User: The target is coiled-coil-helix-coiled-coil-helix domain-containing protein 7 from Cloeon dipterum: MRNDPAKLTSEYNNPCLKEQELSFKCMHDNNFDRDSCTNVFKNYQVCKEFWNHIKVQRRRDGIKPYMPPPEERDQIKSDYLNSRKKW

The starting design is a 91-residue minibinder: MKLTKKEMKVLFKAIKKVREIGKKNGISEFVIDFLVSALIDFLIFPDYEPDPDDYDFDDEFWSEIERLIEIFAKLDKEVLEYLKFIFRAIR

A model of the two together, with the target as the first chain:
């Protein structure tokens, strides 16, 4: 358990960790000019909105954990894209 | 947008200090990562409002945040104000 990278709290708690880090880096690299980072921020926002939708739906349905664990995330995302379901 | 460029630079520094000082003072990685994530979101999206349902943690979690606030009360008033803001928002 202690040596399992999948149990790192950052990834476990934040399915959008890479997008968040890119957004944070973009701000620093561009002297905090938000207009230079619009695309990176939008990508992060879209990611957050998707996983918040999944979390809210699972909470409503009583499916725990409300935020899906990392190993389920790729399949869940693929199912939504392939189902043509809007979120 | 509520943050000026000067304020964004201060918040960026605060995020780095929270990581460094939290680790140095034995604050758990879980608590540090959670606080840093909230601070980064506030930097990126100034209208950010955390969902209280995401923060249903035990007393140990909250006591570690309070301990970090006490540490920064002695070290850096600007960081302290951001920590107090986030603590109030997520509790």
């Amino acid at each position: 358990m202690r040596n399992d990278p999948a149990k790192l709290t950052s990834e476990y708690n934040n399915p959008c960790l890479k997008e968040q880090e890119l957004s944070f880096k973009c701000m620093h690299d561009n002297n905090f000019d938000r207009d230079s980072c619009t695309n990176v921020f939008k990508n992060y926002q879209v990611c957050k909105e998707f996983w918040n939708h999944i979390k809210v739906q699972r909470r409503r349905d009583g499916i725990k954990p409300y935020m899906p664990p990392p190993e389920e995330r790729d399949q869940i995302k693929s199912d939504y894209l392939n189902s043509r379901k809007k979120w | 947008m509520k943050l000026t460029k000067k304020e964004m630079k201060v918040l960026f520094k605060a995020i780095k200090k929270v990581r460094e000082i939290g680790k140095k003072n034995g604050i758990s990685e879980f608590v540090i990562d959670f606080l840093v994530s909230a601070l980064i979101d506030f930097l990126i999206f100034p209208d950010y409002e955390p969902d209280p349902d995401d923060y249903d943690f035990d007393d140990e979690f909250w006591s570690e945040i309070e301990r970090l606030i006490e540490i920064f009360a002695k070290l850096d008033k600007e960081v302290l104000e951001y920590l107090k803001f986030i603590f109030r928002a997520i509790r």

Where do they meet?

Reply: The binder's first helix lies against target F24, H28 and F32. Its second covers target F24, M27, F41 and Y44, with polar links to target S10, Q20, R34 and K48. An acidic binder loop pairs with target K55 and R59. All structures and changes in binding here come from computation, not measurement.

User: Choose one label for the binder mutant S37A/L43Y: beneficial, detrimental or neutral.

Reply: Detrimental, by prediction. Alanine gives up the hydrogen bonds from binder S37 to target Q20. Binder L43 rests on target F24 and M27 and bonds through its backbone to target R34, whereas tyrosine finds no lasting partner. Either replacement could be responsible.

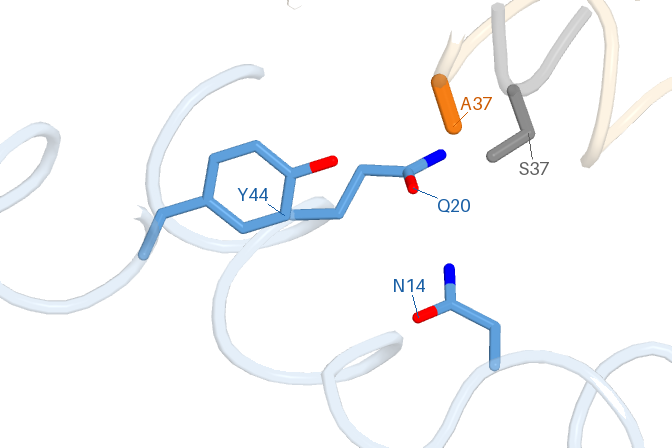
S37A near target N14, Q20 and Y44, with the old side chain gray, the new one orange and target residues blue. Throughout, dashed lines are the polar contacts of just the one model drawn; only those that persist from model to model count as bonds in the text.

User: Gain, loss or no change from M8F?

Reply: A large predicted loss. This first-helix position moves from target F32 to target M27 and R34, while binder L43 loses target F24. The rigid ring may disturb neighbouring packing.

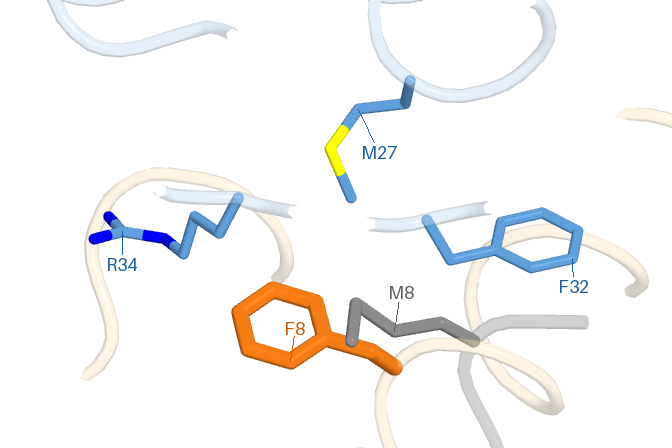
M8F with target M27, F32 and R34.

User: How does S63R change affinity for the target?

Reply: It is expected to leave it about unchanged. Neither side chain steadily reaches the target from the third helix. The starting design remains the incumbent, the best so far.

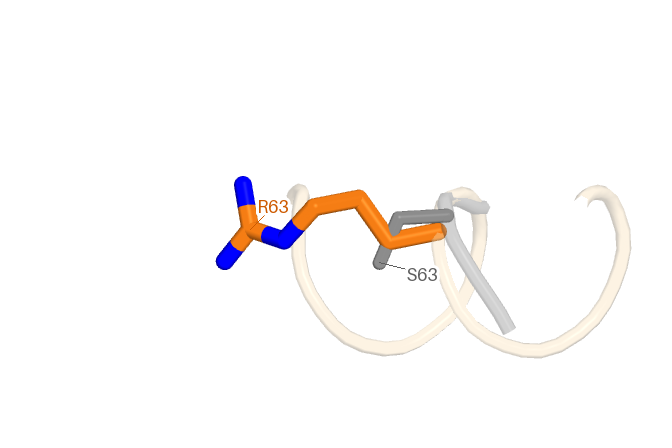
S63R, with no target residue near enough to draw.

User: Is binding impaired by K5R/I40F?

Reply: Yes, impaired in the prediction. Binder R5 settles against target F32, which lysine only grazes. Binder F40 keeps isoleucine's contacts with target Q20 and F24 and adds target S23, F41 and Y44. However, binder S37 loses its backbone bond to target Q20, so the extra bulk may compromise the fit.

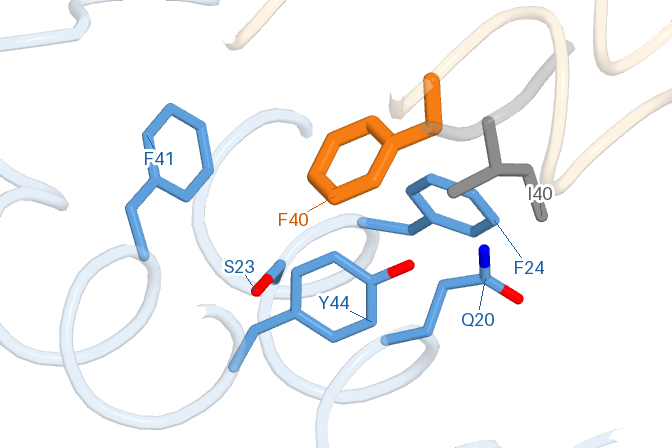
I40F among target Q20, S23, F24, F41 and Y44.

User: Evaluate S37T: better binder, worse binder or equivalent?

Reply: A better binder, as modelled, and the new incumbent. Threonine retains a hydrogen bond to target Q20, although the backbone bond goes. Binder K16 now meets target F24, and binder E29 meets target A6 and T9. The added methyl may adjust how the second helix sits while preserving the hydroxyl.

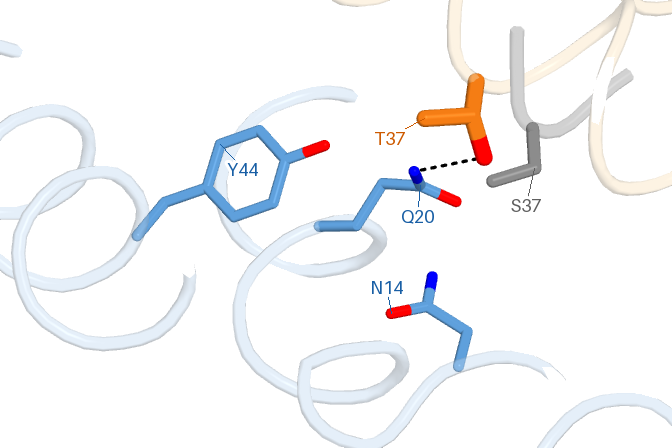
S37T beside target N14, Q20 and Y44.

User: Is I44L/F45E beneficial, detrimental or neutral?

Reply: Strongly detrimental, by prediction. At the end of the second helix, leucine keeps isoleucine's partners, target S23, R34, F41 and Y44. In the adjoining loop, binder position 45 trades packing against target Y44 for a salt bridge to target K48. That bridge may not repay the lost aromatic contact, though leucine's shape could also matter.

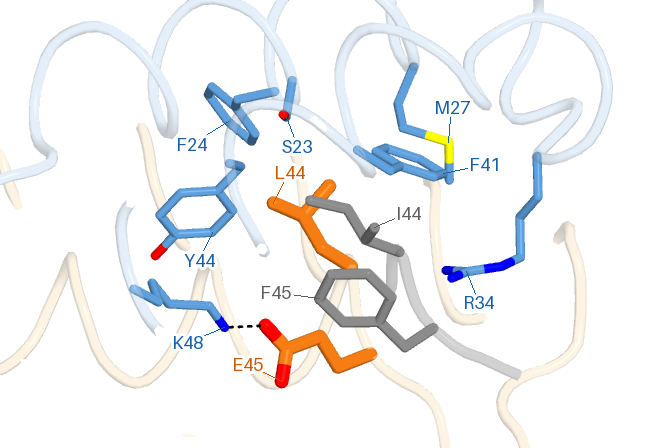
I44L/F45E with target S23, F24, M27, R34, F41, Y44 and K48.

User: Gain, loss or no change from F12L/E29K?

Reply: A large computed loss. Binder F12 spans target F24, H28 and F32 from the first helix, but leucine misses H28. On the second helix, binder K29 still bonds to target S10 but lacks glutamate's packing against target A6 and T9. Both could contribute.

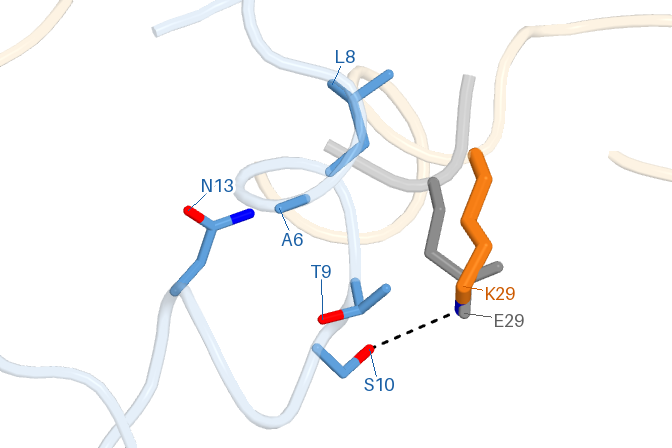
E29K near target A6, L8, T9, S10 and N13.

User: What does K23R do to affinity?

Reply: Probably very little, according to the prediction. This first-helix position keeps its charge and has no persistent target contact either way. The S37T mutant stays the incumbent.

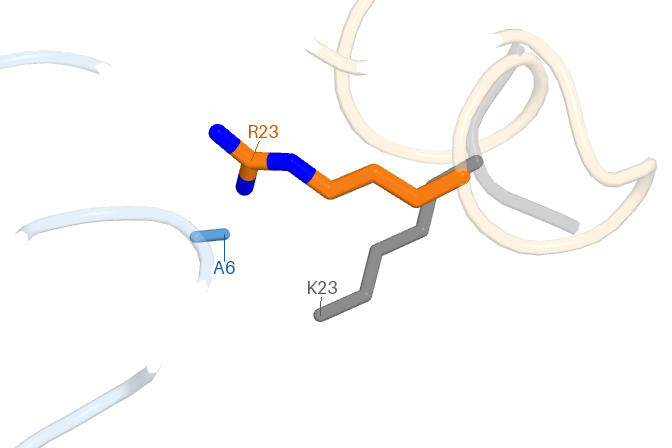
K23R with target A6.

User: Does F12R/F42Y impair binding?

Reply: Yes, severely in the model. Binder R12 touches only target F32, giving up target F24 and H28, and the binder shifts position. Binder F42 merely brushes target R34, and tyrosine makes no stable contact. A flexible, charged side chain in place of binder F12's ring seems the likelier cause.

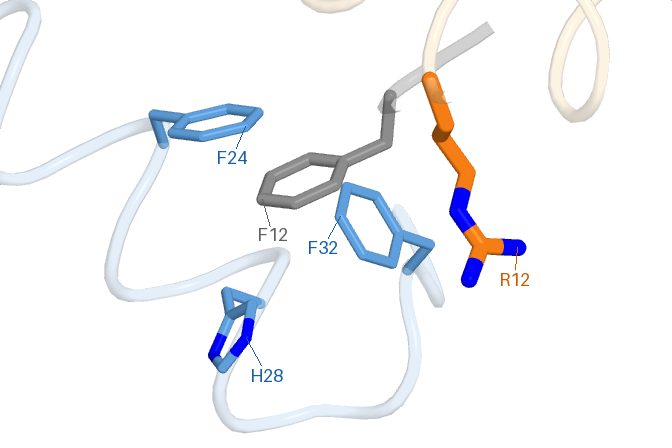
F12R facing target F24, H28 and F32.

User: Evaluate F12H/F30D: better, worse or equivalent?

Reply: Predicted to be about equivalent, so the incumbent stays. Histidine keeps all three aromatic partners and adds a hydrogen bond to the backbone of target F24, suggesting that a polar ring can serve here. Binder position 30 only skims target N13 with either side chain.

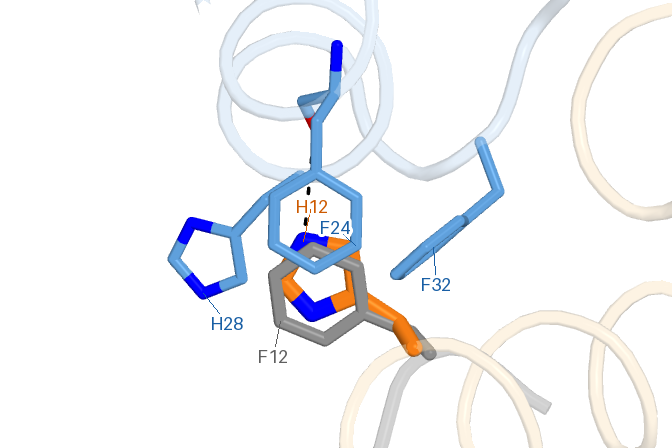
F12H against target F24, H28 and F32.

User: Which label fits I15F/I44T: beneficial, detrimental or neutral?

Reply: Detrimental, by a wide predicted margin. Binder position 15 still touches target F24. Binder T44 retains target F41 but loses target S23, Y44 and the backbone bond to target R34, and the binder sits differently. Threonine may be too small and polar for this patch, though the larger binder F15 could share responsibility.

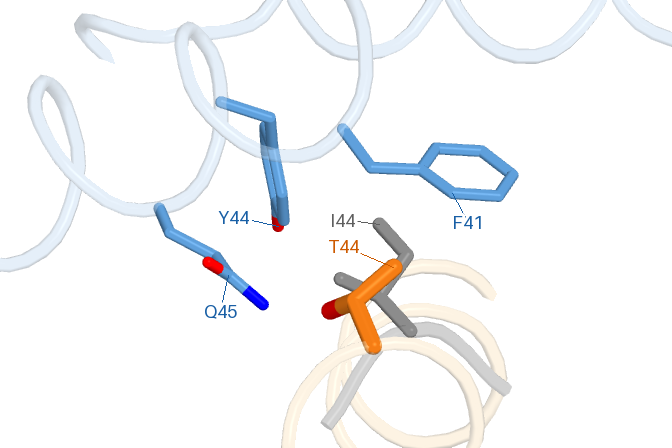
I44T near target F41, Y44 and Q45, with the old binder superimposed on the new pose.

User: Gain, loss or no change from K9I/T37Y?

Reply: A predicted loss. Binder position 9 rests on target F32 either way. Tyrosine reaches target S10 and L17 and bonds to target Q20 through the backbone, but binder K16 and E29 lose the packing gained with threonine. The large ring may prevent that arrangement.

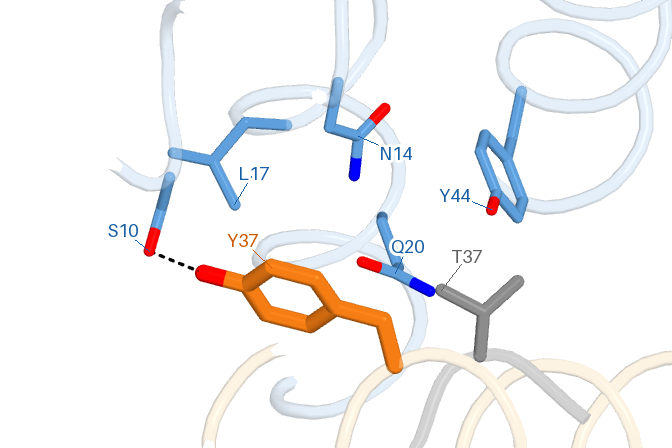
T37Y among target S10, N14, L17, Q20 and Y44.

User: How does F12L/D33A change affinity?

Reply: It is expected to lower it sharply. Leucine again misses target H28, and alanine cannot make binder D33's hydrogen bonds to target S10 and N13. The binder shifts, and its I15 and K16 leave target F24. Weakening both helices' contacts at once may explain the drop.

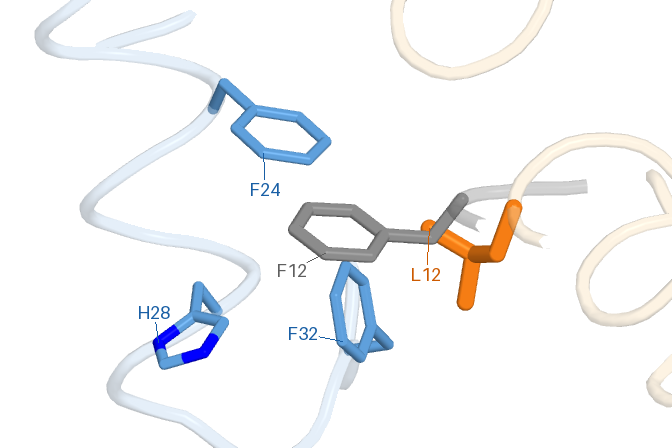
F12L with target F24, H28 and F32.

User: Is binding impaired by F12L/F45Y?

Reply: Yes, greatly, as computed. Binder L12 lacks the contact with target H28, while binder position 45 moves from target Y44 to target F41. All three mutants containing F12L fare far worse, which implicates leucine without isolating it.

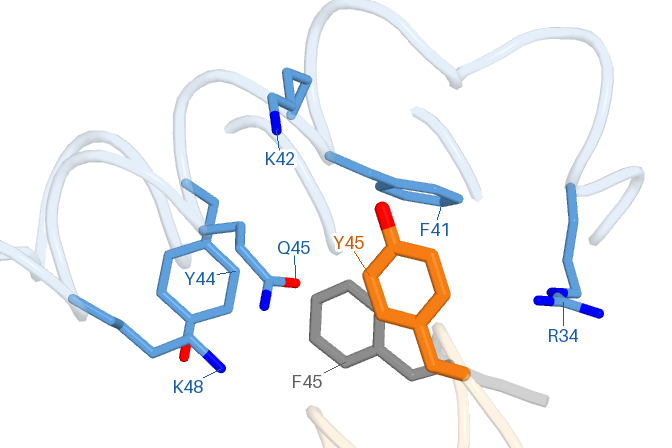
F45Y near target R34, F41, K42, Y44, Q45 and K48.

User: Does D41Q make a better, worse or equivalent binder?

Reply: A worse binder, by prediction. From the second helix, binder D41 forms a hydrogen bond with target Y44 and a salt bridge with target K48. Neutral glutamine only leans against that lysine, so the carboxylate appears to matter.

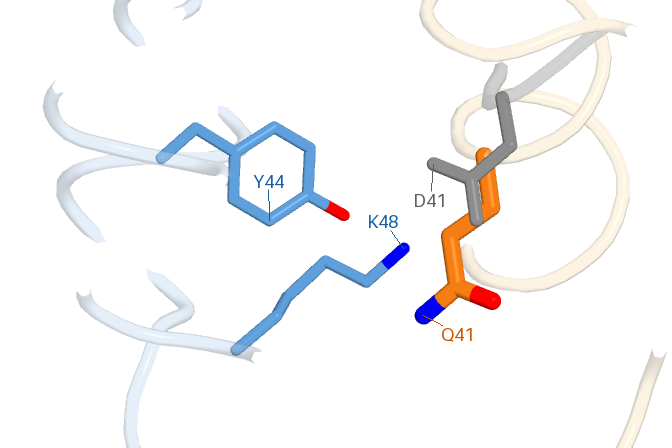
D41Q beside target Y44 and K48.

User: Choose a label for M8Q/I86V: beneficial, detrimental or neutral.

Reply: Beneficial in the prediction, and both replacements join S37T in the incumbent. Glutamine exchanges methionine's packing against target F32 for a hydrogen bond to target R34, while binder K5 takes up target F32. Binder position 86, on the fourth helix, has no steady contact before or after. The new bond is a plausible cause, but neither replacement is tested alone.

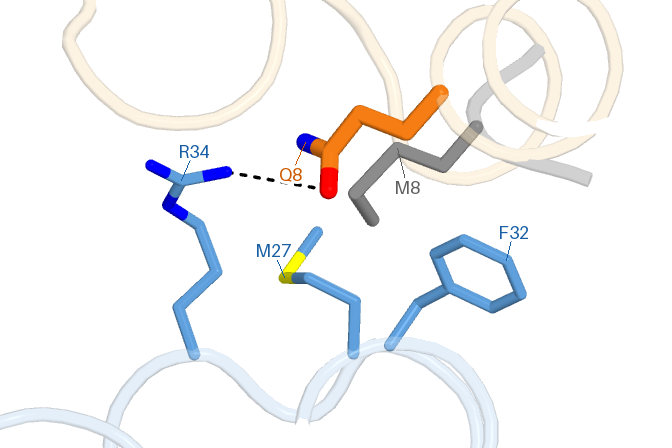
M8Q with target M27, F32 and R34.

User: Gain, loss or no change from K9Q/F30N?

Reply: A modelled loss. Binder Q9 keeps lysine's contact with target F32. In this incumbent, binder F30 lies against target N13; asparagine hardly reaches it, and binder F34 loses it too. Thinner packing may be responsible, as may the lost lysine charge.

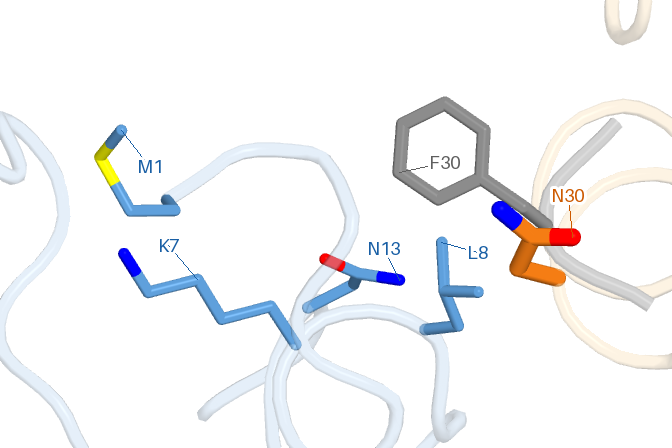
F30N near target M1, K7, L8 and N13.

User: How does F12H/E29P affect affinity?

Reply: It is predicted to stay about the same, so neither replacement is kept. Histidine again preserves the aromatic contacts and bonds to the backbone of target F24. Proline removes binder E29's hydrogen bond to target S10, a loss that seems either minor or offset.

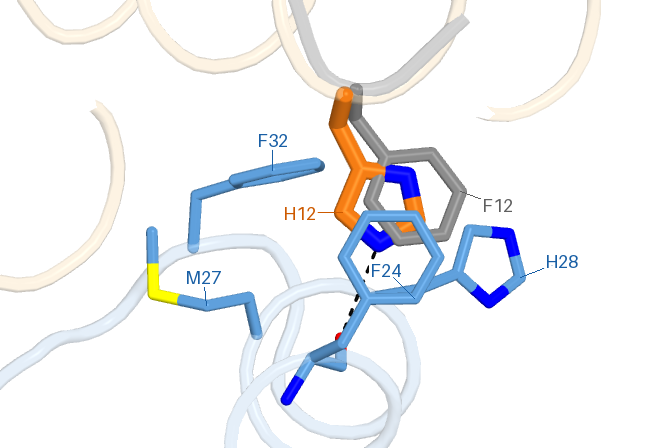
F12H among target F24, M27, H28 and F32.

User: Which design comes out best overall?

Reply: The M8Q/S37T/I86V mutant, which has a confidently modelled interface and is predicted to bind better than the start: MKLTKKEQKVLFKAIKKVREIGKKNGISEFVIDFLVTALIDFLIFPDYEPDPDDYDFDDEFWSEIERLIEIFAKLDKEVLEYLKFVFRAIR

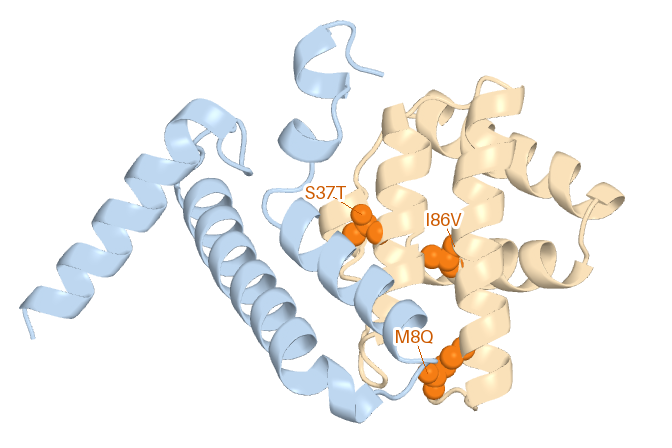
The final complex, with the target pale blue, the binder pale orange and the side chains of M8Q/S37T/I86V as orange spheres.

User: What does this target want from a binder?

Reply: The predictions favor a ring at binder position 12, phenylalanine or histidine, spanning target F24, H28 and F32. They also favor branched, nonpolar binder I40, L43 and I44 over target F24, M27 and F41, with binder F45 against target Y44.

Around that core, they favor matched polar groups: binder T37 for target Q20, binder D41 for target Y44 and K48, and, less certainly, binder Q8 for target R34 and binder D33 for target S10.

On the binder, they argue against phenylalanine at 8 and neutral glutamine at 41. Evidence from paired replacements also discourages leucine or arginine at 12, alanine or tyrosine at 37, aromatic bulk at 40 or 43, threonine at 44 and glutamate at 45. Touching more of the target does not by itself improve predicted binding.